Researcher: The site on this YdeI/OmpD-associated family protein from Devosiaceae mixes aromatic rings and methionines with charged side chains. How does a nanobody cover the greasy parts while still satisfying the polar groups beside them?

The target sequence is: MEPFVAEALEQRGVRAQYDARPPYQRNDYLLWINKAKLDDTKQKRLAQMLDELENGGVYMNMAWNG

The starting nanobody is: DVQLQESGGGLVQAGGSLRLSCAASGSLLDLFMLGWWRQAPGKEREFVARIVVGVDTHLADSVKGRFTISIDSAENTLALQMNRLKPEDTAVYYCFAKDDDLYWGQGTQVTVSS

In silico complex, binder last:
């Protein structure tokens, strides 16, 4: 996990929600954020992950009942 | 904009096999994630399988050991091989593609008779 991602999880207060996700979802979020070439795209993807963790019921814009 | 079209659905007896395909308007290898969801009548959509391109696959527990997800790069198609089908696998199967945006196919009906 990159430091800027770990810091954002703590600042938003959703680290526990992240840790409760299945391993494949946790890894998918990290790979997705890291694959972005532009810093603005990394921040957009990070913001989406944080929103989905905060609100629940969503994974990568897809409904999830978990 | 990625356009997706599923094919390969149909009626099959329990214990049988089907292979679903999902064709895309652009190169699938340029996308982050591809996969399949399904929706049975009167139920919520259910995750089936996904592939992170060049990395790994993950299948739902209900289909592990029976279904396989793969990319045919020569055909530029996503595939779902479904073996040992059960009546509870009856659903409309949707392929999806994810990069920054999420794209869905129109769905293909799979019906498994007992």
């Amino acid at each position: 996990m990159e430091p800027f991602v770990a810091e954002a999880l703590e600042q938003r207060g959703v680290r526990a929600q992240y840790d409760a996700r299945p391993p494949y979802q946790r890894n998918d979020y990290l790979l997705w954020i890291n694959k972005a070439k532009l810093d603005d795209t990394k921040q957009k993807r990070l913001a989406q992950m944080l929103d989905e963790l905060e609100n629940g019921g969503v994974y990568m814009n897809m409904a999830w009942n978990g | 904009d990625v356009q997706l079209q599923e094919s390969g659905g149909g009626l099959v007896q329990a214990g049988g096999s089907l292979r679903l395909s999902c064709a895309a308007s652009g190169s699938l290898l340029d996308l982050f994630m591809l996969g399949w969801w399904r929706q049975a009548p009167g139920k919520e959509r259910e995750f089936v399988a996904r592939i992170v391109v060049g990395v790994d696959t993950h299948l739902a527990d209900s289909v592990k050991g029976r279904f396989t997800i793969s990319i045919d790069s020569a055909e530029n198609t996503l595939a779902l091989q479904m073996n040992r089908l059960k009546p509870e696998d009856t659903a409309v199967y949707y392929c999806f593609a994810k990069d920054d945006d999420l794209y869905w196919g129109q769905g293909t009906q799979v019906t498994v008779s007992s």

Modeller: The structures here are computed, so every effect on binding is a prediction rather than a measurement. Numbering runs sequentially along each chain, not by an antibody scheme. The target presents helices carrying Y24, D28, L31, W32, K44, R45 and Q48, plus a loop stretch from Y59 to A63. Each variant is compared with the baseline, the best design so far.

Researcher: What does F96L do in the binder's CDR3?

Modeller: It is predicted to weaken binding. Leucine still touches target M62, and binder F32 gains contact with target M60, but the smaller side chain probably covers the methionine less well than a flat ring. F96 stays.

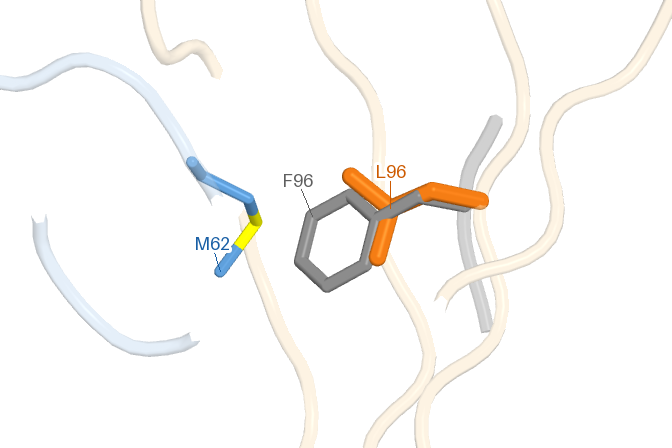
F96L beside target M62, with the old side chain in gray, the new one in orange and the target in blue. Here and below, any dashes link polar atoms that lie close in one sampled model; the discussion ignores those that don't recur across predictions.

Researcher: And R50L, in CDR2?

Modeller: Predicted binding weakens. The arginine forms a salt bridge with target D28, whereas leucine only grazes target Y59. That likely leaves the acid short of a partner, with the binder's own negative D56 nearby. The baseline keeps R50.

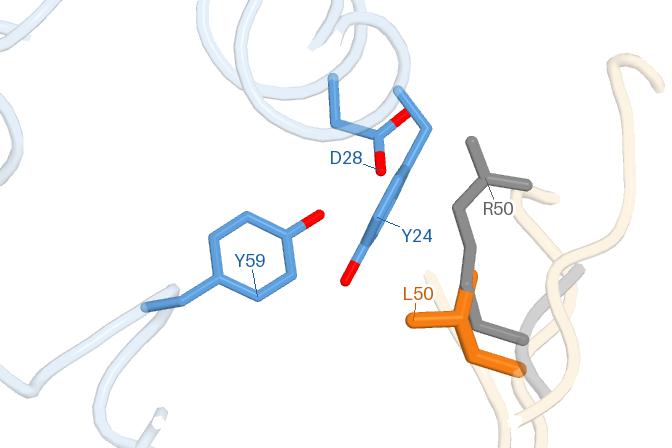
R50L with target Y24, D28 and Y59.

Researcher: How does L102F fare in CDR3?

Modeller: This mutation is predicted to strengthen binding. Both side chains lie against target N61 and M62, but the ring may fit that loop more fully. Binder F47 now reaches target M62 as binder W104 leaves it, and binder K98 gains a hydrogen bond to target Q48. L102F joins the baseline.

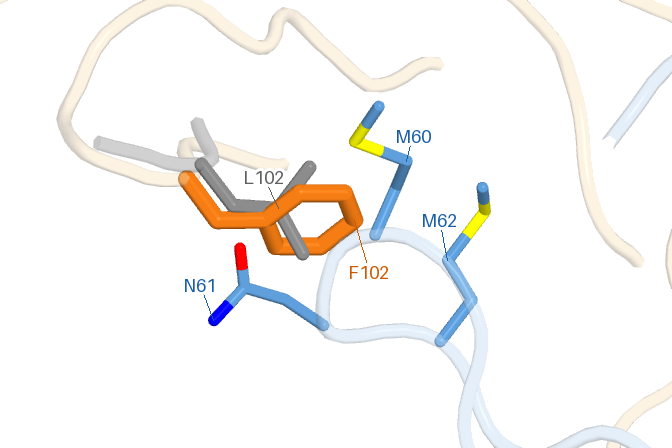
L102F with target M60, N61 and M62.

Researcher: What about H58Y+K98M, in CDR2 and CDR3?

Modeller: Together they are predicted to weaken binding greatly, and neither is kept. Tyrosine rests on target Y24 as histidine does. Methionine preserves the lysine's packing against target W32 and M60 but loses its hydrogen bonds to target Q48 and N61. That loss is a plausible cause, though the two mutations can't be separated here.

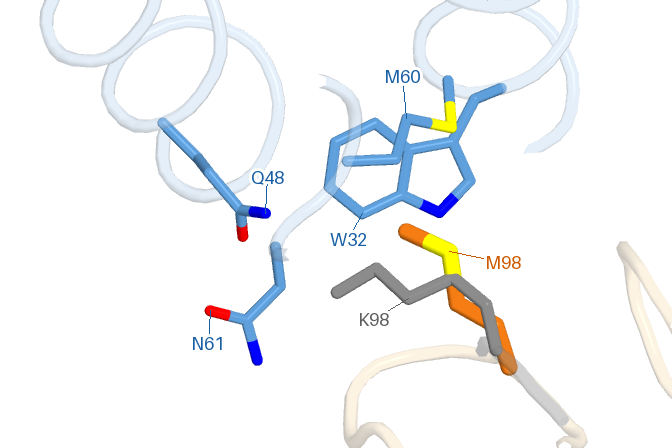
K98M with target W32, Q48, M60 and N61.

Researcher: What happens with D99E in CDR3?

Modeller: Predicted binding is essentially unchanged, so the baseline stands. The backbone hydrogen bond to target W32 and the salt bridge to target R45 persist, and the longer acid also reaches target K35. An extra ion pair may earn little when water competes for both charges.

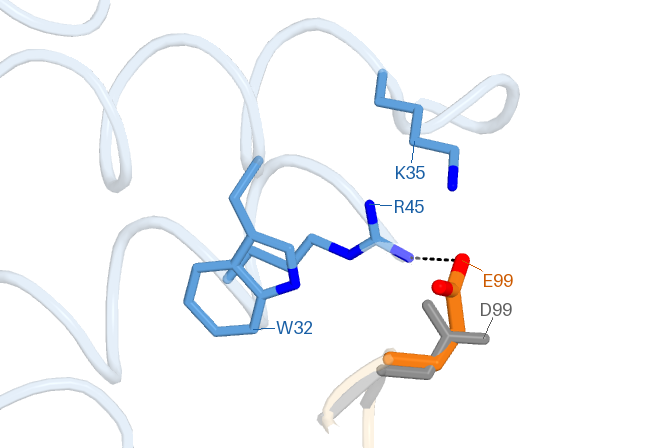
D99E with target W32, K35 and R45.

Researcher: And D99E+D100T?

Modeller: The pair is predicted to strengthen binding and enters the baseline. Both positions give up their salt bridges to target R45. E99 keeps the backbone bond to target W32, while T100 packs against target K44 and hydrogen-bonds to target R45. In the framework, the binder's own R45 gains a backbone-to-backbone hydrogen bond with target A63, and its F47 meets target Y24 and Y59.

Since D99E alone changes little, threonine appears to make the difference, at least alongside E99. Its methyl and hydroxyl may suit a spot with both hydrocarbon stems and charged tips.

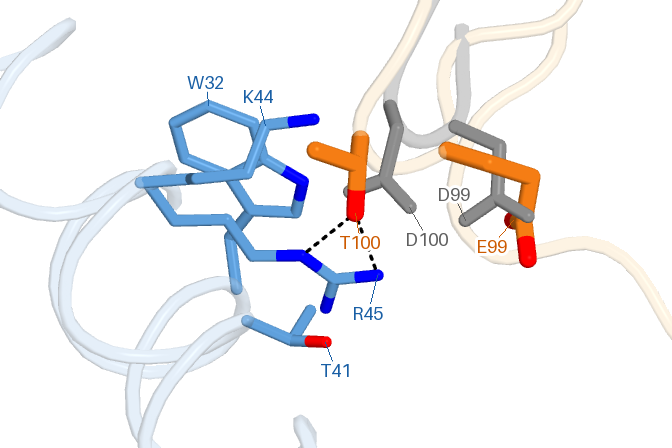
D100T and D99E with target W32, T41, K44 and R45.

Researcher: Where does H58I+K98L land?

Modeller: It is predicted to weaken binding sharply and is set aside. Isoleucine still touches target Y24, though binder F47 no longer does. Leucine contacts target W32 and M60 but cannot hydrogen-bond to target Q48 or N61. Suspicion again falls on losing the lysine, with position 58 still a possible contributor.

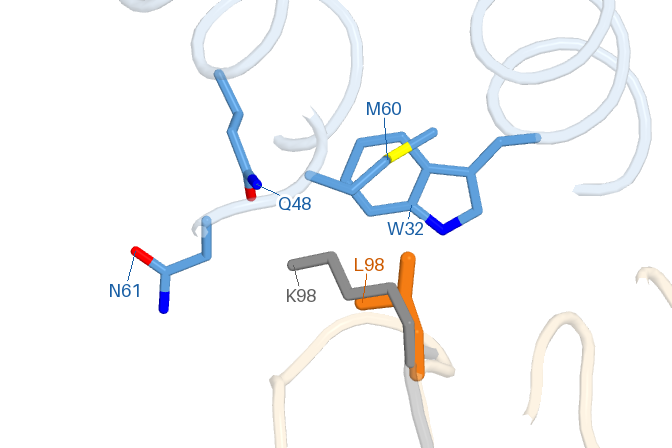
K98L with target W32, Q48, M60 and N61.

Researcher: What does F102L do on this baseline?

Modeller: Going back to leucine is predicted to weaken binding markedly. It still meets target N61 and M62, but binder M33, R45 and F47 lose contacts with target M60, A63 and Y24, respectively. Gains elsewhere, including a salt bridge from binder E99 to target R45, don't compensate. The ring seems to help seat the whole interface, and it stays.

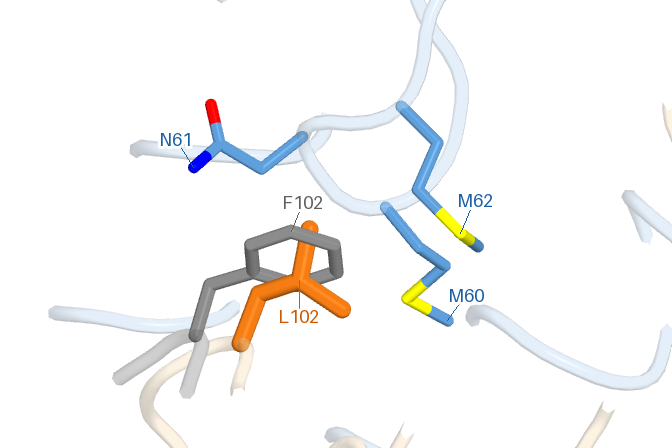
F102L with target M60, N61 and M62.

Researcher: And F102V?

Modeller: Valine is also predicted to weaken binding, so F102 remains. It touches target N61 but not M62, apparently being too short, and the same three contacts elsewhere disappear. The contacts don't explain why it costs less than leucine.

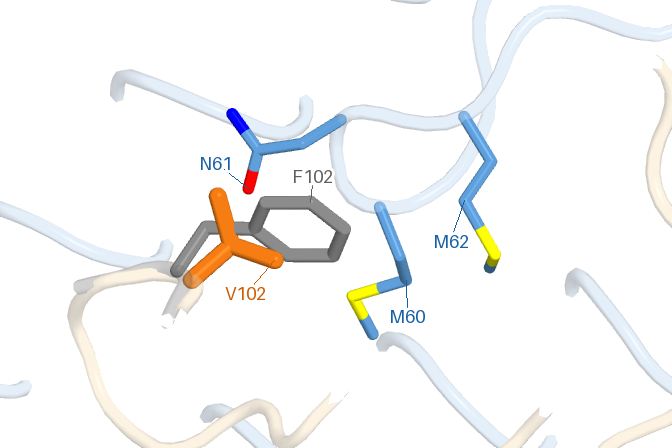
F102V with target M60, N61 and M62.

Researcher: In CDR1, what is the effect of F32N?

Modeller: It is predicted to weaken binding severely. Phenylalanine sits against target L31 and W32, while the asparagine variant has no reliable docked arrangement. A small polar amide is presumably a poor cover for that hydrophobic patch. The baseline is unchanged.

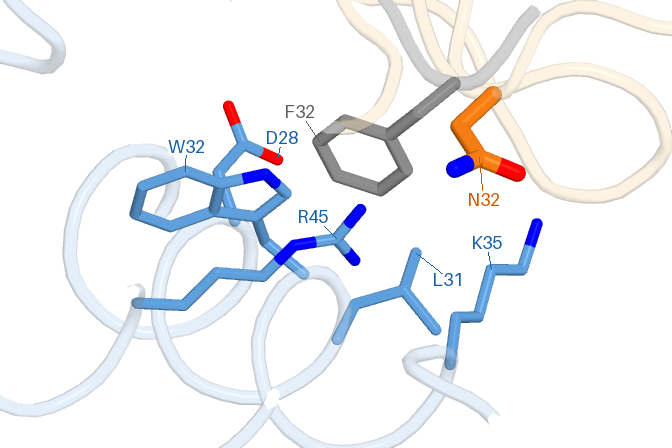
F32N with target D28, L31, W32, K35 and R45.

Researcher: How about K98F?

Modeller: Predicted binding weakens substantially. The ring packs against target W32 and M60, but the hydrogen bonds to target Q48 and N61 vanish, as do the framework's backbone bonds to target A63. New salt bridges from binder E99 to target K35 and R45 don't rescue it. This single mutation suggests that lysine's charged tip matters along with its greasy stem. K98 is retained.

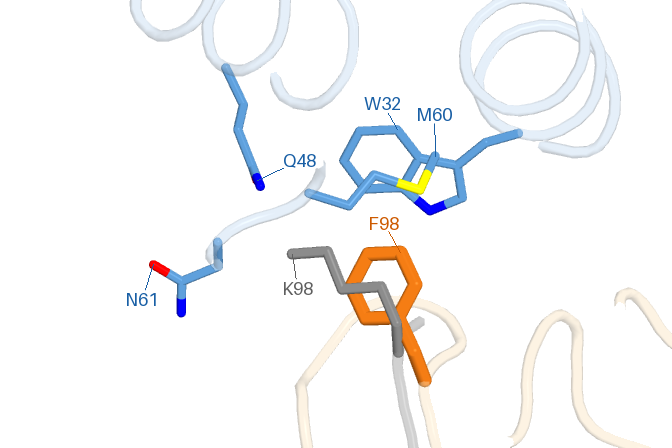
K98F with target W32, Q48, M60 and N61.

Researcher: What comes of F32L+V55I, in CDR1 and CDR2?

Modeller: The combination is predicted to weaken binding heavily and is dropped. In the baseline, F32 covers target L31 and W32, while V55 only brushes target L31. The variant's placement is too uncertain to read contacts from. Losing the ring is the likelier cause, but V55I could share the blame.

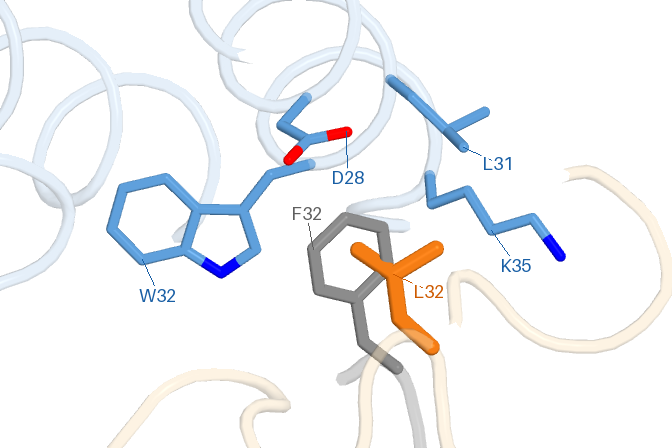
F32L with target D28, L31, W32 and K35.

Researcher: And M33I, in CDR1?

Modeller: That is predicted to weaken binding, so M33 stays. Isoleucine keeps the contacts with target D28 and M60, yet binder W37 loses target M62 and binder R45 loses its backbone bond to target A63. A branched side chain may shift the docking where flexible methionine adapts.

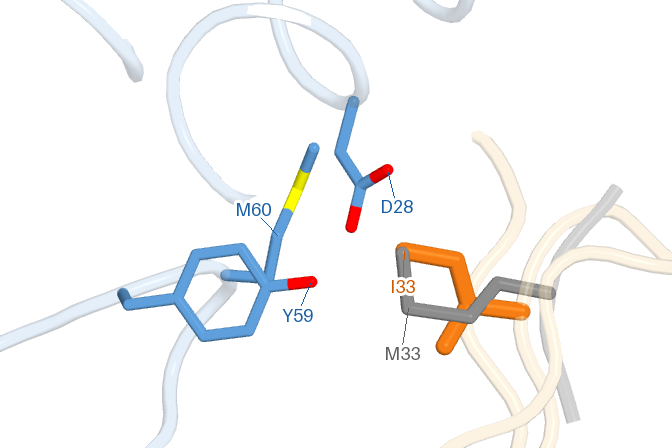
M33I with target D28, Y59 and M60.

Researcher: What does F32R give?

Modeller: Arginine is predicted to weaken binding greatly and isn't adopted. The ring's packing against target L31 and W32 gives way to a complex that can't be placed with confidence. Despite target D28 nearby, this position appears to favor a nonpolar ring over a positive charge.

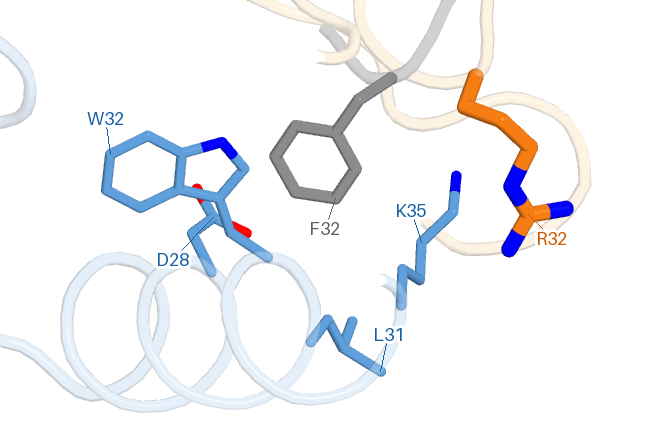
F32R with target D28, L31, W32 and K35.

Researcher: How does R50N compare?

Modeller: It is predicted to weaken binding by a wide margin. Asparagine hydrogen-bonds to target Y59 but forfeits the salt bridge to target D28. As with leucine, a shorter neutral side chain seems unable to stand in for arginine, which remains.

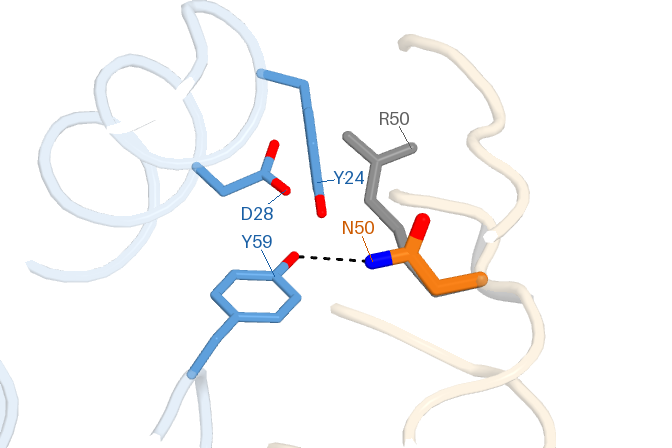
R50N with target Y24, D28 and Y59.

Researcher: What about L34T, in CDR1?

Modeller: L34T is predicted to strengthen binding and is carried into the baseline. Neither side chain makes a persistent contact with the target, so contacts don't explain the gain. An indirect effect on how binder F32 and M33 sit is possible, but speculative.

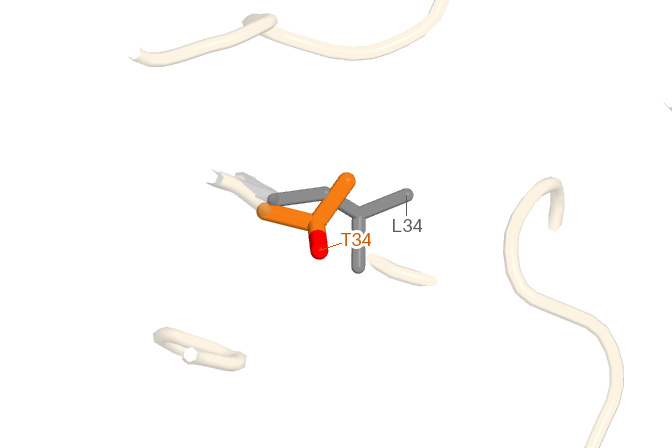
L34T, with no target residue close enough to be drawn.

Researcher: And F96V+T100K?

Modeller: Predicted binding weakens drastically, so the baseline holds. F96 normally meets target M62, and T100 engages target K44 and R45, but this variant has no dependable docking. Valine offers less surface, and lysine brings positive charge toward two basic residues. Either or both could be responsible.

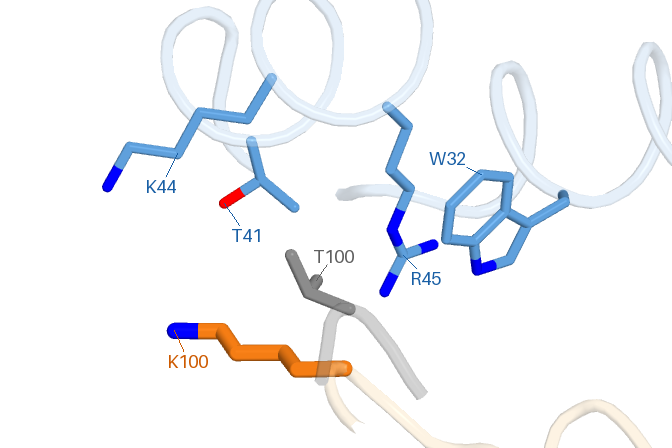
T100K with target W32, T41, K44 and R45.

Researcher: What does F102Y do?

Modeller: It is predicted to weaken binding steeply and isn't kept. Tyrosine touches target N61 but loses M62. Binder R45 also loses target M62, and both framework backbone bonds to target A63 go. The added hydroxyl may be hard to accommodate, so an aromatic ring alone seems insufficient.

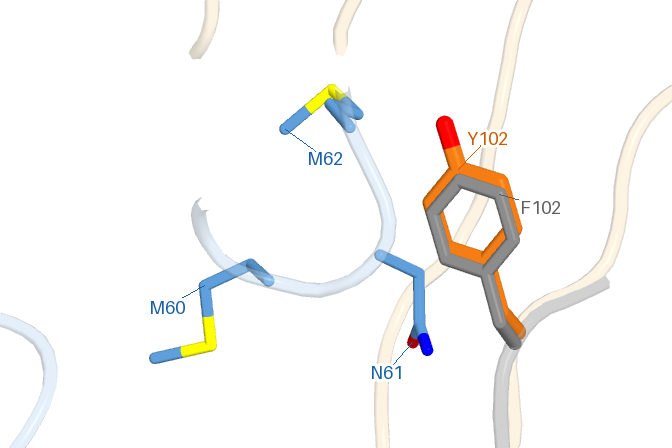
F102Y with target M60, N61 and M62.

Researcher: How does E99Q+F102I turn out?

Modeller: This variant is predicted to weaken binding considerably, leaving the baseline as it is. Glutamine preserves the backbone bond to target W32, while isoleucine keeps target N61 but loses M62. Binder R45 loses target M62 and A63, and binder F47 loses target Y24. This resembles other replacements of F102, although E99Q isn't examined alone.

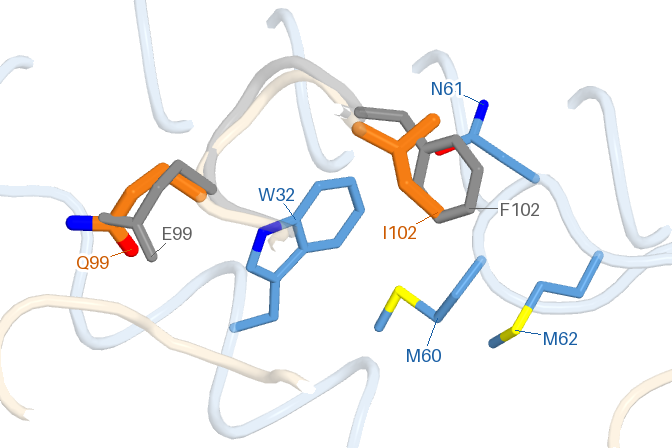
F102I and E99Q with target W32, M60, N61 and M62.

Researcher: Which design is best overall?

Modeller: The one carrying L34T+D99E+D100T+L102F. Its modelled interface is confident, and it is predicted to bind much more strongly than the starting nanobody.

Its sequence is: DVQLQESGGGLVQAGGSLRLSCAASGSLLDLFMTGWWRQAPGKEREFVARIVVGVDTHLADSVKGRFTISIDSAENTLALQMNRLKPEDTAVYYCFAKETDFYWGQGTQVTVSS

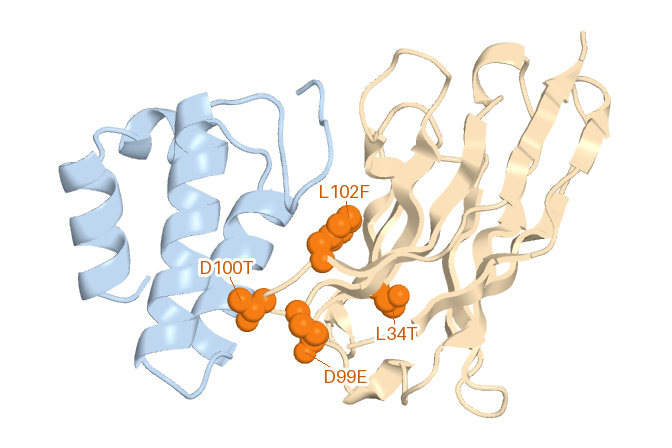
The whole final complex, with the target in pale blue, the binder in pale orange and side chains that differ from the start as orange spheres.

Researcher: So what does this target want from a binder?

Modeller: The predictions favor phenylalanine at binder position 32 against target L31 and W32, and at 96 and 102 around target M62, with flexible methionine at 33. The binder's framework completes that surface: W37, R45 and F47 gather around target M62, and the latter two make backbone hydrogen bonds with target A63.

Among polar residues, they favor binder R50 paired with target D28, and binder K98, whose stem lies on target W32 and M60 while it hydrogen-bonds to target Q48 and N61. Alongside E99, threonine is preferred to aspartate at 100, by target K44 and R45. Threonine is also favored at 34, for reasons that remain unclear.

They disfavor polar or charged replacements at 32, shrinking the ring at 96 or 102, adding a hydroxyl at 102, and removing the positive side chain at 50 or 98. Extra salt bridges alone are a poor guide, since here they often appear in variants predicted to bind no better, or worse.